A glutamate on a helix, next to a proline, offers its charged side chain as a hydrogen-bond acceptor on the surface of the target, a PapB/FocB family fimbrial expression transcriptional regulator from Escherichia coli. The binder is an antibody Fv with two chains, VH and VL. All structures and outcomes here are predictions from a model, and none has been checked by experiment.

The target sequence: MRHSTLNPDSIHAAKYLCTGKVMPEHFEQLMLLSKIRGKKINAALKDFLVNGKKRNERFCIYGISPGYFSHKLNQLRHCGRMIMD

The starting design: VH: EVQLLESGGGLVQPGGSLRLSCAASGFGFRNYLMSWVRQAPGKGLEWVSSIMGSGGLTYYADSVKGRFTISRDNSKNTLYLQMNSLRAEDTAVYYCARFTLVKLSEDYSKSVWGQGTTVTVSS VL: QAVLTQPASLSASPGASASLTCTLRSGISVGGYNIYWYQQKPGSPPQYLLRYYSDSVKQQGSGVPSRFSGSKDASANAGILLISGLQSEDEADYYCMIMLKFRLVFGGGTKLTVL

Predicted starting complex, target first:
């Protein structure tokens, strides 16, 4: 069951899965457990979460809209919180 | 103070079954991926199976898939391995192990291994 | 072809250095993985030593001496465990491990002899 929120990017929500702080194997597990598919969004999220690259540069390099990126990042955060519980 | 204590090993004939248990203490058991790793006499380490903290996601080595079932009871802090259709090549010391996949705190970064329980499959 | 390949044995003198390799199968790039290292002495379970992903993403196990360090050789597609200042108690079996999706994959192990 999905719980909809209007602002998932709040400071409290953003503390989990921080840029450059996510282990590569955890990232791979989250992508497998989530419904996120697509090589471009995968690479952009990995660059941001694992390698600590700036998100705006990822939008340009991969041709990904900021809204789509934010939506998928929040989807990963939700998935990870479910695993932690 | 973190401890893992395996039990349930023994001598069994091919085709038989055994159930291994691993009693965990000293940590938040439900928050960890738990694994079974085995070592045949004079051989290296072989991963057998893992189970996520919720118990809903399980993973198996190809060599045991369909014969072994991993489970956990988080209310008892206990990990299990049901081994069916045992073969001679399943003879090994079976270790219960806690691995950390995601660093949430420094305490979760250390792997912890039990002392092992011996399974011998022999006619 | 094995996922992780380690030489079966390695010998080195006390005080010297030993470089233990863990080579990933073609098609799996070492750059994408934490390489975990374990030490095992006879009659004991394995003990965690360290993990290495990059110079900024690595961890030394608790109580593991700094003379144990991890690195990677991208041209060889290999993880490296370096043991400097070898001591007699470093004689043991050494295993590398990666997590491939949800599977833990161990190398075959290297028996290090200190002569």
């Amino acid at each position: 069951m999905r719980h909809s929120t209007l602002n998932p990017d709040s400071i409290h929500a953003a503390k989990y899965l921080c840029t450059g702080k996510v282990m590569p194997e955890h990232f791979e597990q989250l992508m497998l457990l989530s419904k996120i598919r697509g090589k471009k969004i995968n690479a952009a999220l990995k660059d941001f979460l694992v390698n600590g690259k700036k998100r705006n540069e990822r939008f340009c390099i991969y041709g990904i809209s900021p809204g789509y990126f934010s939506h998928k990042l929040n989807q990963l955060r939700h998935c990870g919180r479910m695993i932690m519980d | 103070e973190v401890q893992l204590l395996e039990s349930g090993g023994g001598l069994v004939q091919p085709g038989g079954s055994l159930r291994l248990s691993c009693a965990a203490s000293g940590f938040g058991f439900r928050n960890y991926l738990m694994s079974w790793v085995r070592q045949a006499p004079g051989k290296g380490l072989e991963w057998v199976s893992s189970i996520m903290g919720s118990g809903g996601l399980t993973y198996y080595a190809d060599s045991v898939k369909g014969r072994f079932t991993i489970s956990r009871d988080n209310s008892k802090n206990t990990l299990y391995l049901q081994m069916n259709s045992l073969r001679a090549e399943d003879t090994a010391v079976y270790y219960c192990a806690r691995f950390t996949l995601v660093k949430l705190s420094e305490d979760y970064s250390k792997s912890v291994w039990g002392q092992g329980t011996t399974v011998t499959v022999s006619s | 072809q094995a996922v992780l390949t380690q030489p079966a044995s390695l010998s080195a003198s006390p005080g010297a250095s030993a470089s233990l390799t863990c080579t990933l199968r073609s098609g799996i790039s070492v750059g994408g993985y934490n390489i975990y290292w374990y030490q095992q002495k006879p009659g004991s379970p394995p003990q965690y030593l360290l993990r290495y992903y990059s110079d900024s993403v690595k961890q030394q196990g608790s109580g593991v001496p700094s003379r144990f360090s991890g690195s990677k050789d991208a041209s060889a597609n290999a993880g490296i465990l370096l043991i400097s200042g070898l001591q007699s108690e470093d004689e043991a079996d050494y295993y590398c491990m990666i997590m491939l999706k949800f599977r833990l994959v161990f190398g075959g192990g290297t028996k290090l002899t200190v002569l």

Numbering is sequential along each chain and follows no antibody scheme, and the target's glutamate is Glu25. Binder residues are marked VH or VL; all others belong to the target.

VL Phe102, in CDR-L3, rests against Gln29, Leu32 and Leu33 on a target helix. What does VL Phe102Thr do?

Computed binding goes down relative to the start, and the model cannot place the variant reliably. A small, polar threonine probably cannot cover the leucines as a phenyl ring does.

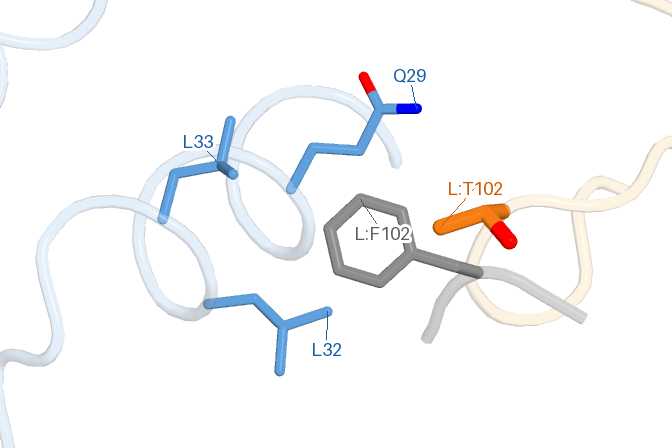
VL Phe102Thr beside Gln29, Leu32 and Leu33, with the old side chain gray, the new one orange and target residues blue. Dashes in these pictures mark polar contacts in a single prediction; the text follows the consensus of the predictions, so the two can differ.

VL Tyr53, in CDR-L2, lies against Pro24 and Val50. How does VL Tyr53His compare?

It is inferior to the start by the score, and its position on the target is uncertain. Histidine keeps a ring, but one that may be too small and polar for this nonpolar patch.

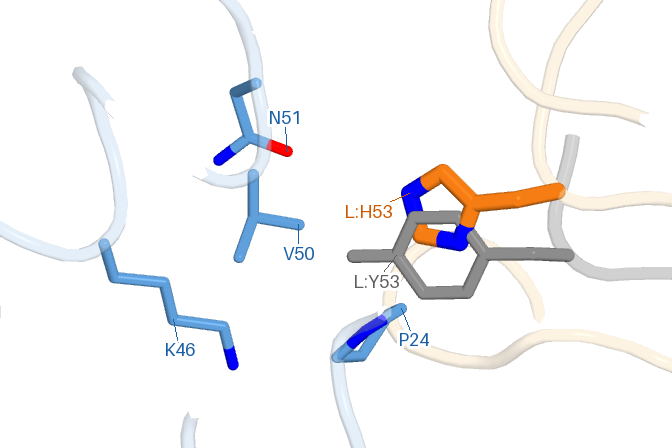
VL Tyr53His with Pro24, Lys46, Val50 and Asn51.

VL Tyr36, in CDR-L1, touches Glu25 and hydrogen-bonds to it. What follows from VL Tyr36Arg?

The variant underperforms the start in silico and has no dependable pose. Arginine could in principle pair with glutamate, but opposite charge apparently does not replace the fit of the ring and its hydroxyl.

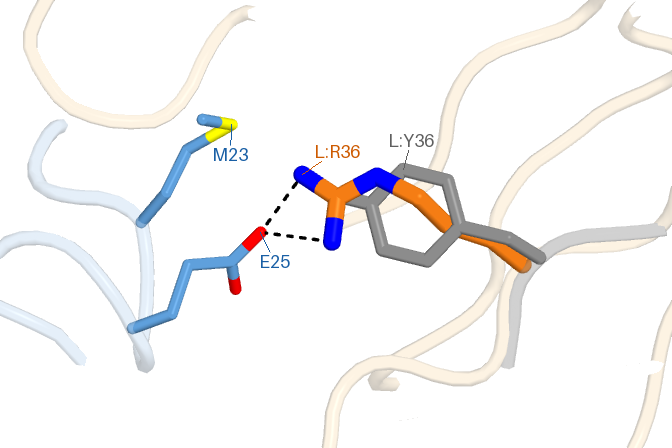
VL Tyr36Arg near Met23 and Glu25.

VL Asn34, also in CDR-L1, contacts Pro24 and Glu25 and hydrogen-bonds to the latter. How does VL Asn34Gly fare?

It is expected to be a weaker binder than the start. Its contacts cannot be read with confidence, but glycine has no side chain to bond with Glu25 and may also loosen the loop.

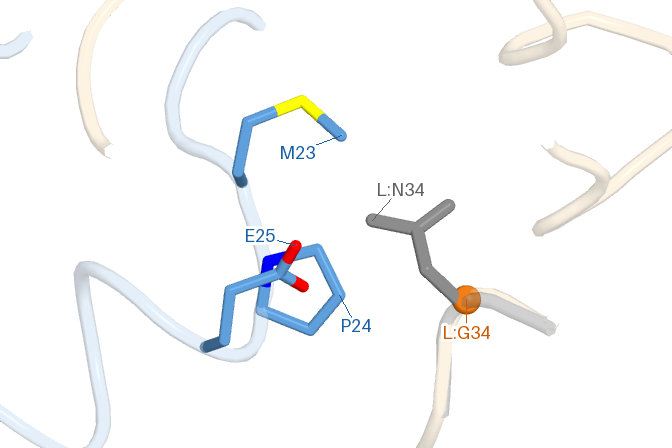
VL Asn34Gly laid onto the earlier design's pose, with Met23, Pro24 and Glu25.

What happens when VL Tyr53Val replaces the ring over Pro24 and Val50 with a branched hydrocarbon?

Computed binding falls below that of the start, and no clear binding mode emerges. Valine suits a nonpolar surface chemically, but probably lacks the reach of tyrosine.

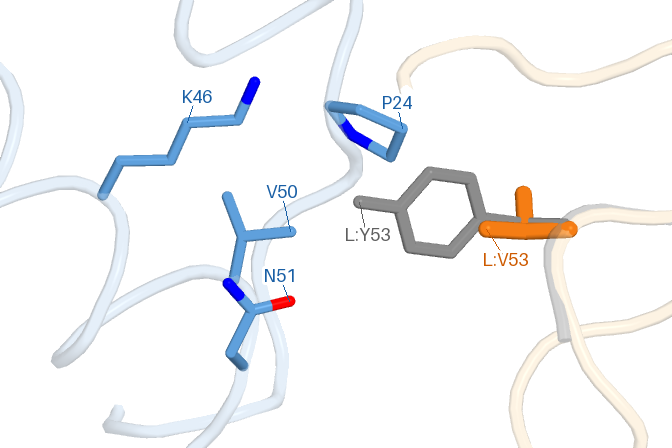
VL Tyr53Val laid onto the earlier design's pose, with Pro24, Lys46, Val50 and Asn51.

VL Phe102His exchanges the ring on Gln29, Leu32 and Leu33 for another aromatic ring. Does it matter?

By the score it is inferior to the start, with an unreliable pose. Taken with the threonine result, this suggests that the leucines favor a large, nonpolar partner.

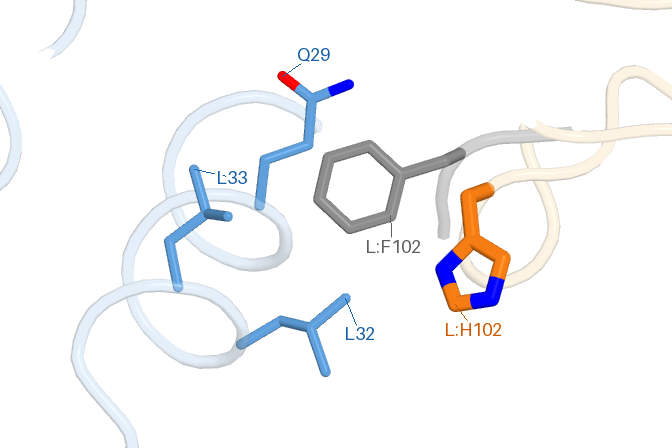
VL Phe102His with Gln29, Leu32 and Leu33.

VL Asn34Ile swaps the amide beside Pro24 and Glu25 for a hydrocarbon of similar size. What is the effect?

This step underperforms the start in silico. The model settles on no firm arrangement, and a likely cause is that isoleucine's side chain cannot donate a hydrogen bond to Glu25.

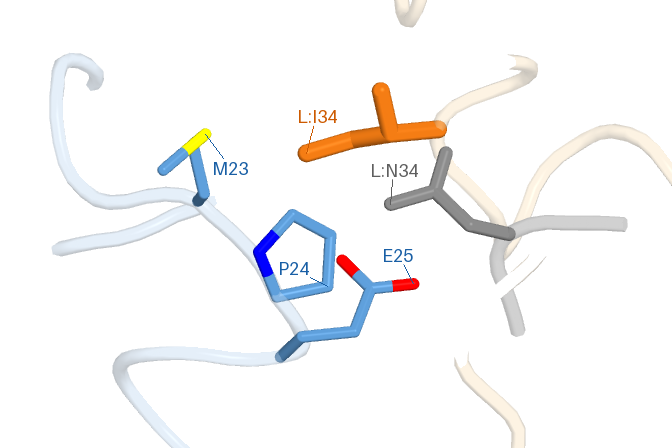
VL Asn34Ile with Met23, Pro24 and Glu25.

How does VL Tyr36Asn fare, trading the tyrosine bonded to Glu25 for a different hydrogen-bond donor?

Weaker binding than the start is predicted, and the pose is doubtful. Asparagine may be too short to reach the carboxylate. Since arginine is also a donor, geometry seems to matter here as well as chemistry.

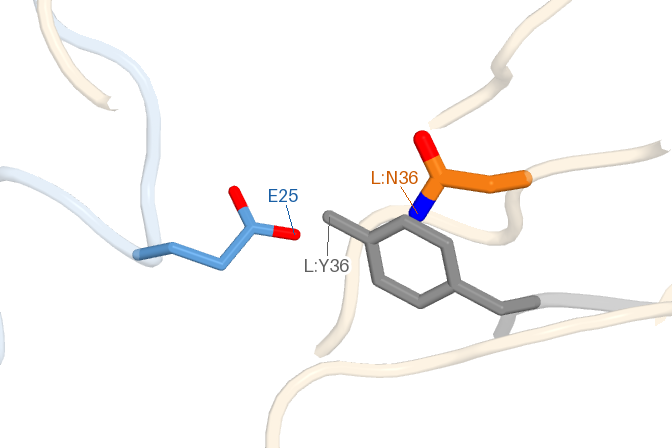
VL Tyr36Asn beside Glu25.

VL Arg51, a framework residue, leans on Met23. What comes of VL Arg51Leu?

Computed binding goes down against the start. There is no trustworthy pose to explain why, since leucine would ordinarily suit a methionine; the arginine's length or charge may matter.

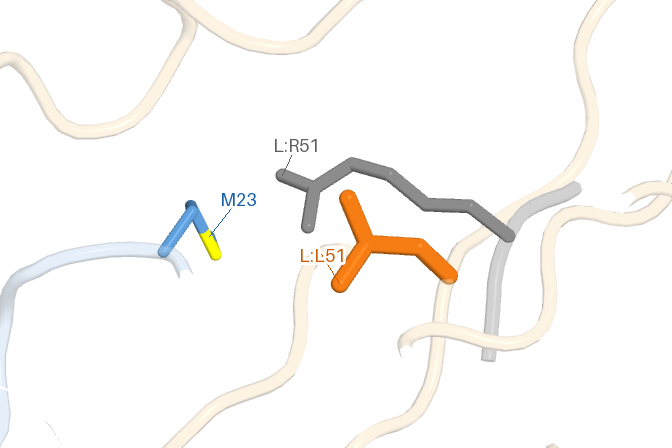
VL Arg51Leu beside Met23.

What if VL Asn34Trp puts a large ring system where the amide meets Pro24 and Glu25?

The variant is inferior by the score, so the start remains the best design so far. Its placement is uncertain, and the indole may crowd the site. Smaller, similar-sized and larger replacements together point to a need for a compact polar group.

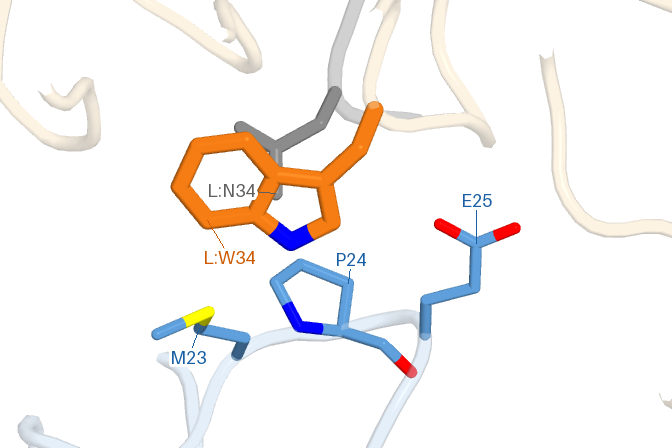
VL Asn34Trp with Met23, Pro24 and Glu25.

VL Tyr53Ile offers Pro24 and Val50, the tyrosine's partners, a side chain one carbon larger than valine. How does it do?

It underperforms the start in silico, with no well-defined pose. Hydrophobicity alone seems insufficient, perhaps because proline sits well against a broad aromatic face.

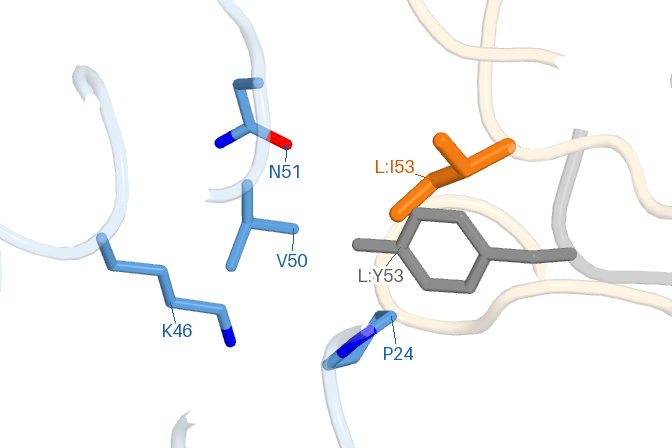
VL Tyr53Ile with Pro24, Lys46, Val50 and Asn51.

VL Met99, in CDR-L3, touches Glu25. What does VL Met99Trp bring?

Computed binding goes up, and the edit is carried forward in the best design so far. The tryptophan still contacts Glu25, and the pose shifts. Its broad, rigid ring may fit against the glutamate more closely than flexible methionine, though the unchanged partner leaves the reason open.

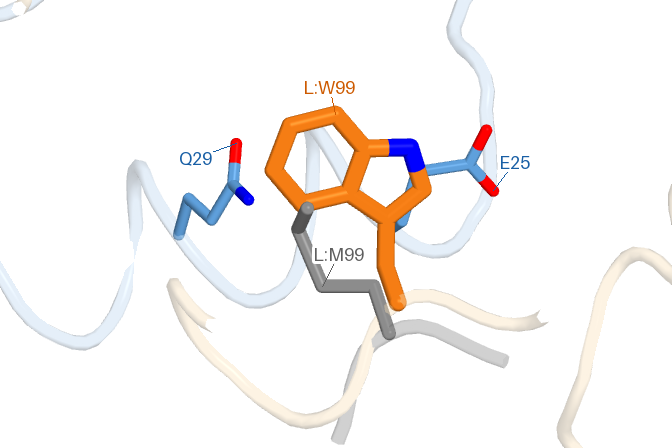
VL Met99Trp with Glu25 and Gln29.

VH Leu57, in CDR-H2, meets Leu33. How does VH Leu57Thr compare with the best design so far?

The two are about level by the score, and the edit is not kept. The pose shifts and threonine makes no lasting contact, which suggests that the leucine's contact contributes little.

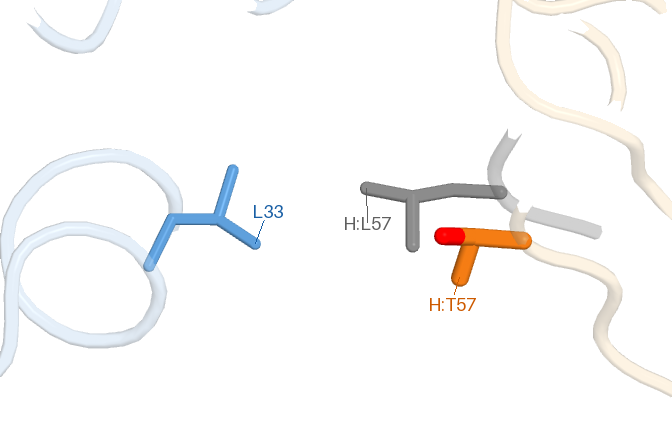
VH Leu57Thr near Leu33.

With VL Trp99 in place, what happens when VL Tyr53Ala cuts the side chain on Pro24 and Val50 back to a methyl group?

The variant is expected to be a far weaker binder than the best design so far, and cannot be placed with confidence. Alanine presumably leaves the patch uncovered. Like histidine, valine and isoleucine, it lacks tyrosine's long, hydroxyl-tipped ring.

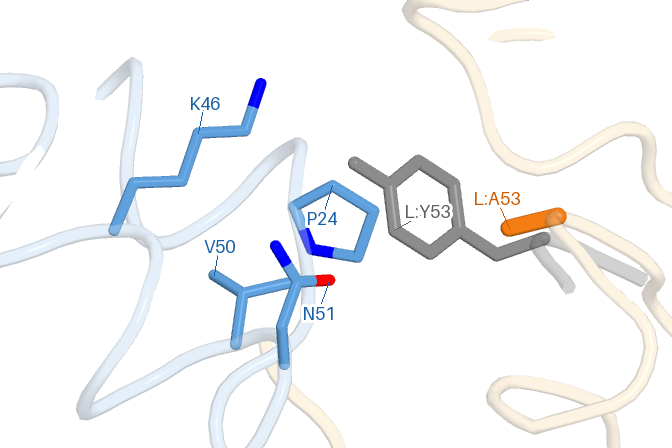
VL Tyr53Ala laid onto the earlier design's pose, with Pro24, Lys46, Val50 and Asn51.

VH Met52, in CDR-H2, only grazes Ile83. What is the result of VH Met52Tyr?

It outperforms the best design so far in silico and is kept alongside VL Trp99. In a shifted pose, the tyrosine lies against Ile83 and hydrogen-bonds to Gln29. A nonpolar ring with a polar tip probably suits a spot where both kinds of partner are within reach.

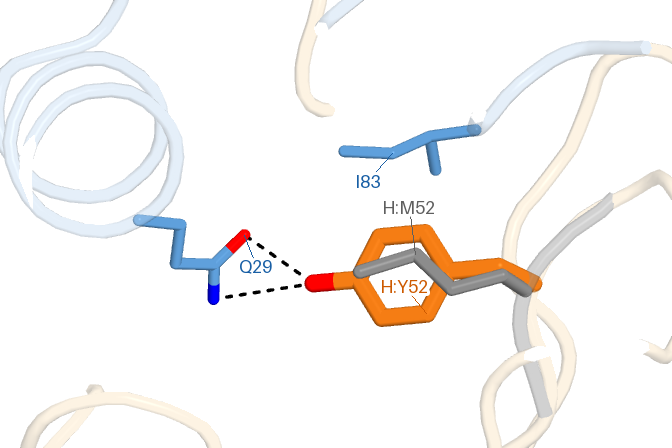
VH Met52Tyr with Gln29 and Ile83, the old binder laid onto the new pose.

What does VH Leu57Phe do to this design, replacing the leucine that touches Leu33?

The variant is superior by the score and becomes the best design so far. The pose shifts, and the phenylalanine rests on Ile83. Elsewhere, VH Asn31 gains contact with Ser10 and VH Val102 with Val22, while VH Leu101 forms a backbone-to-backbone hydrogen bond with Met23. The larger ring may reach a surface that leucine and threonine do not, and the benefit may partly come from the wider resettling.

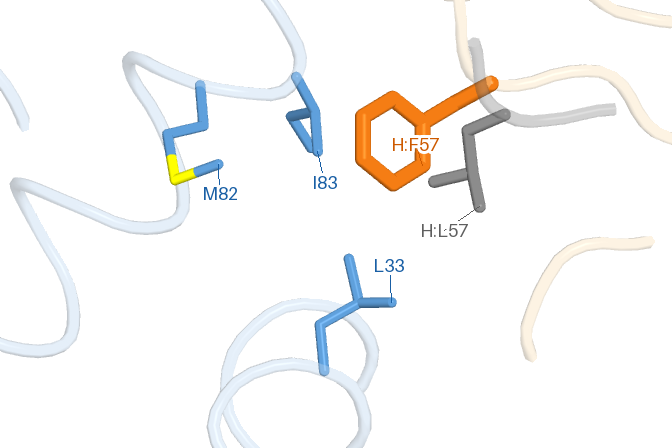
VH Leu57Phe with Leu33, Met82 and Ile83.

VH Tyr32, in CDR-H1, makes only glancing contact with Met84. How does VH Tyr32Lys fare?

Computed binding is essentially unchanged from the best design so far, and the tyrosine stays. Lysine finds no steady partner, and VH Asn31 loses its contact with Ser10. Neither lost contact appears to carry much weight.

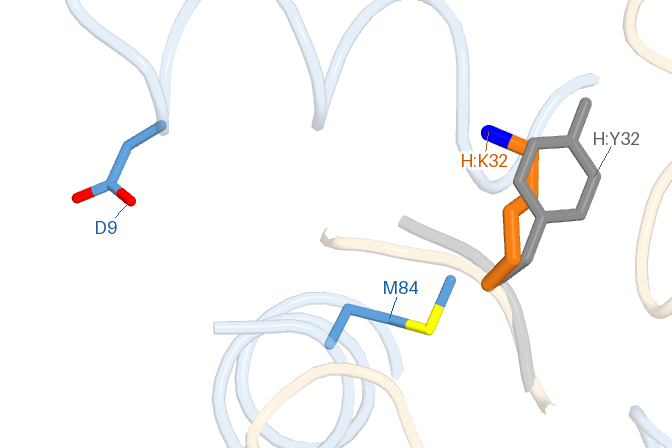
VH Tyr32Lys with Asp9 and Met84.

VH Gly28, in the same loop, has no persistent contact with the target. What does VH Gly28Ala change?

It performs about as well in silico as the best design so far and is not adopted. Alanine likewise makes no steady contact, and VH Asn31 again parts from Ser10. The added methyl probably lies outside the working interface.

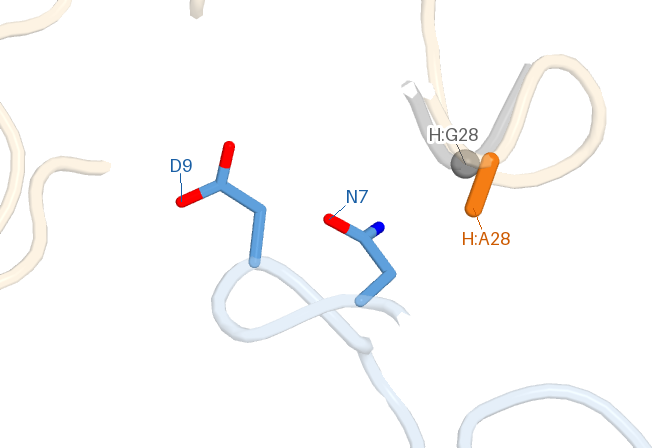
VH Gly28Ala with Asn7 and Asp9.

The best design overall combines VL Met99Trp, VH Met52Tyr and VH Leu57Phe. It is far superior to the start by the score, and its interface is predicted with confidence.

Its sequence: VH: EVQLLESGGGLVQPGGSLRLSCAASGFGFRNYLMSWVRQAPGKGLEWVSSIYGSGGFTYYADSVKGRFTISRDNSKNTLYLQMNSLRAEDTAVYYCARFTLVKLSEDYSKSVWGQGTTVTVSS VL: QAVLTQPASLSASPGASASLTCTLRSGISVGGYNIYWYQQKPGSPPQYLLRYYSDSVKQQGSGVPSRFSGSKDASANAGILLISGLQSEDEADYYCMIWLKFRLVFGGGTKLTVL

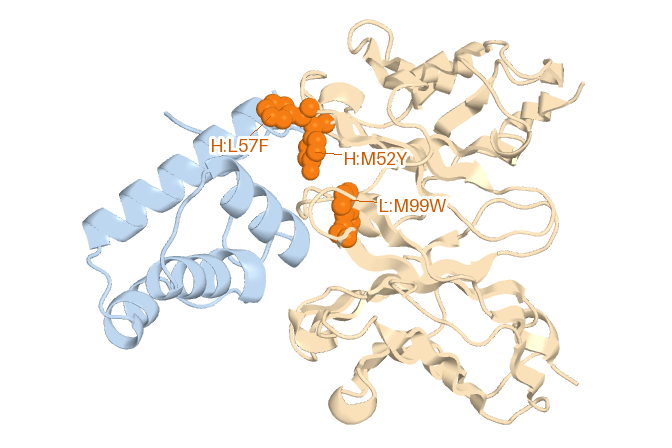
The whole final complex, with the target pale blue, the binder pale orange and the side chains that differ from the start as orange spheres.

What, then, does this target want? Around Glu25, the predictions favor well-placed hydrogen-bond donors, a compact amide at VL Asn34 and a phenol at VL Tyr36, with the broad ring of VL Trp99 alongside. They also favor keeping VL Arg51 against Met23.

On the nearby nonpolar surfaces, they favor large aromatic side chains. VL Tyr53 covers Pro24 and, in the final model, hydrogen-bonds to Lys46. VL Phe102 covers Leu32 and Leu33, while VH Tyr52 and VH Phe57 meet Ile83, the tyrosine also bonding to Gln29. Backbone hydrogen bonds join VH Leu101 to Met23, VH Lys103 to Lys21 and VH Ser54 to Ile83, although no step tests these positions.

The edits tried at VH Gly28 and VH Tyr32 make little computed difference. What the predictions disfavor is shrinking the rings at VL Tyr53 and VL Phe102, even to histidine, trading VL Arg51 for leucine, and replacing the donors around Glu25, even with a positive charge at VL Tyr36.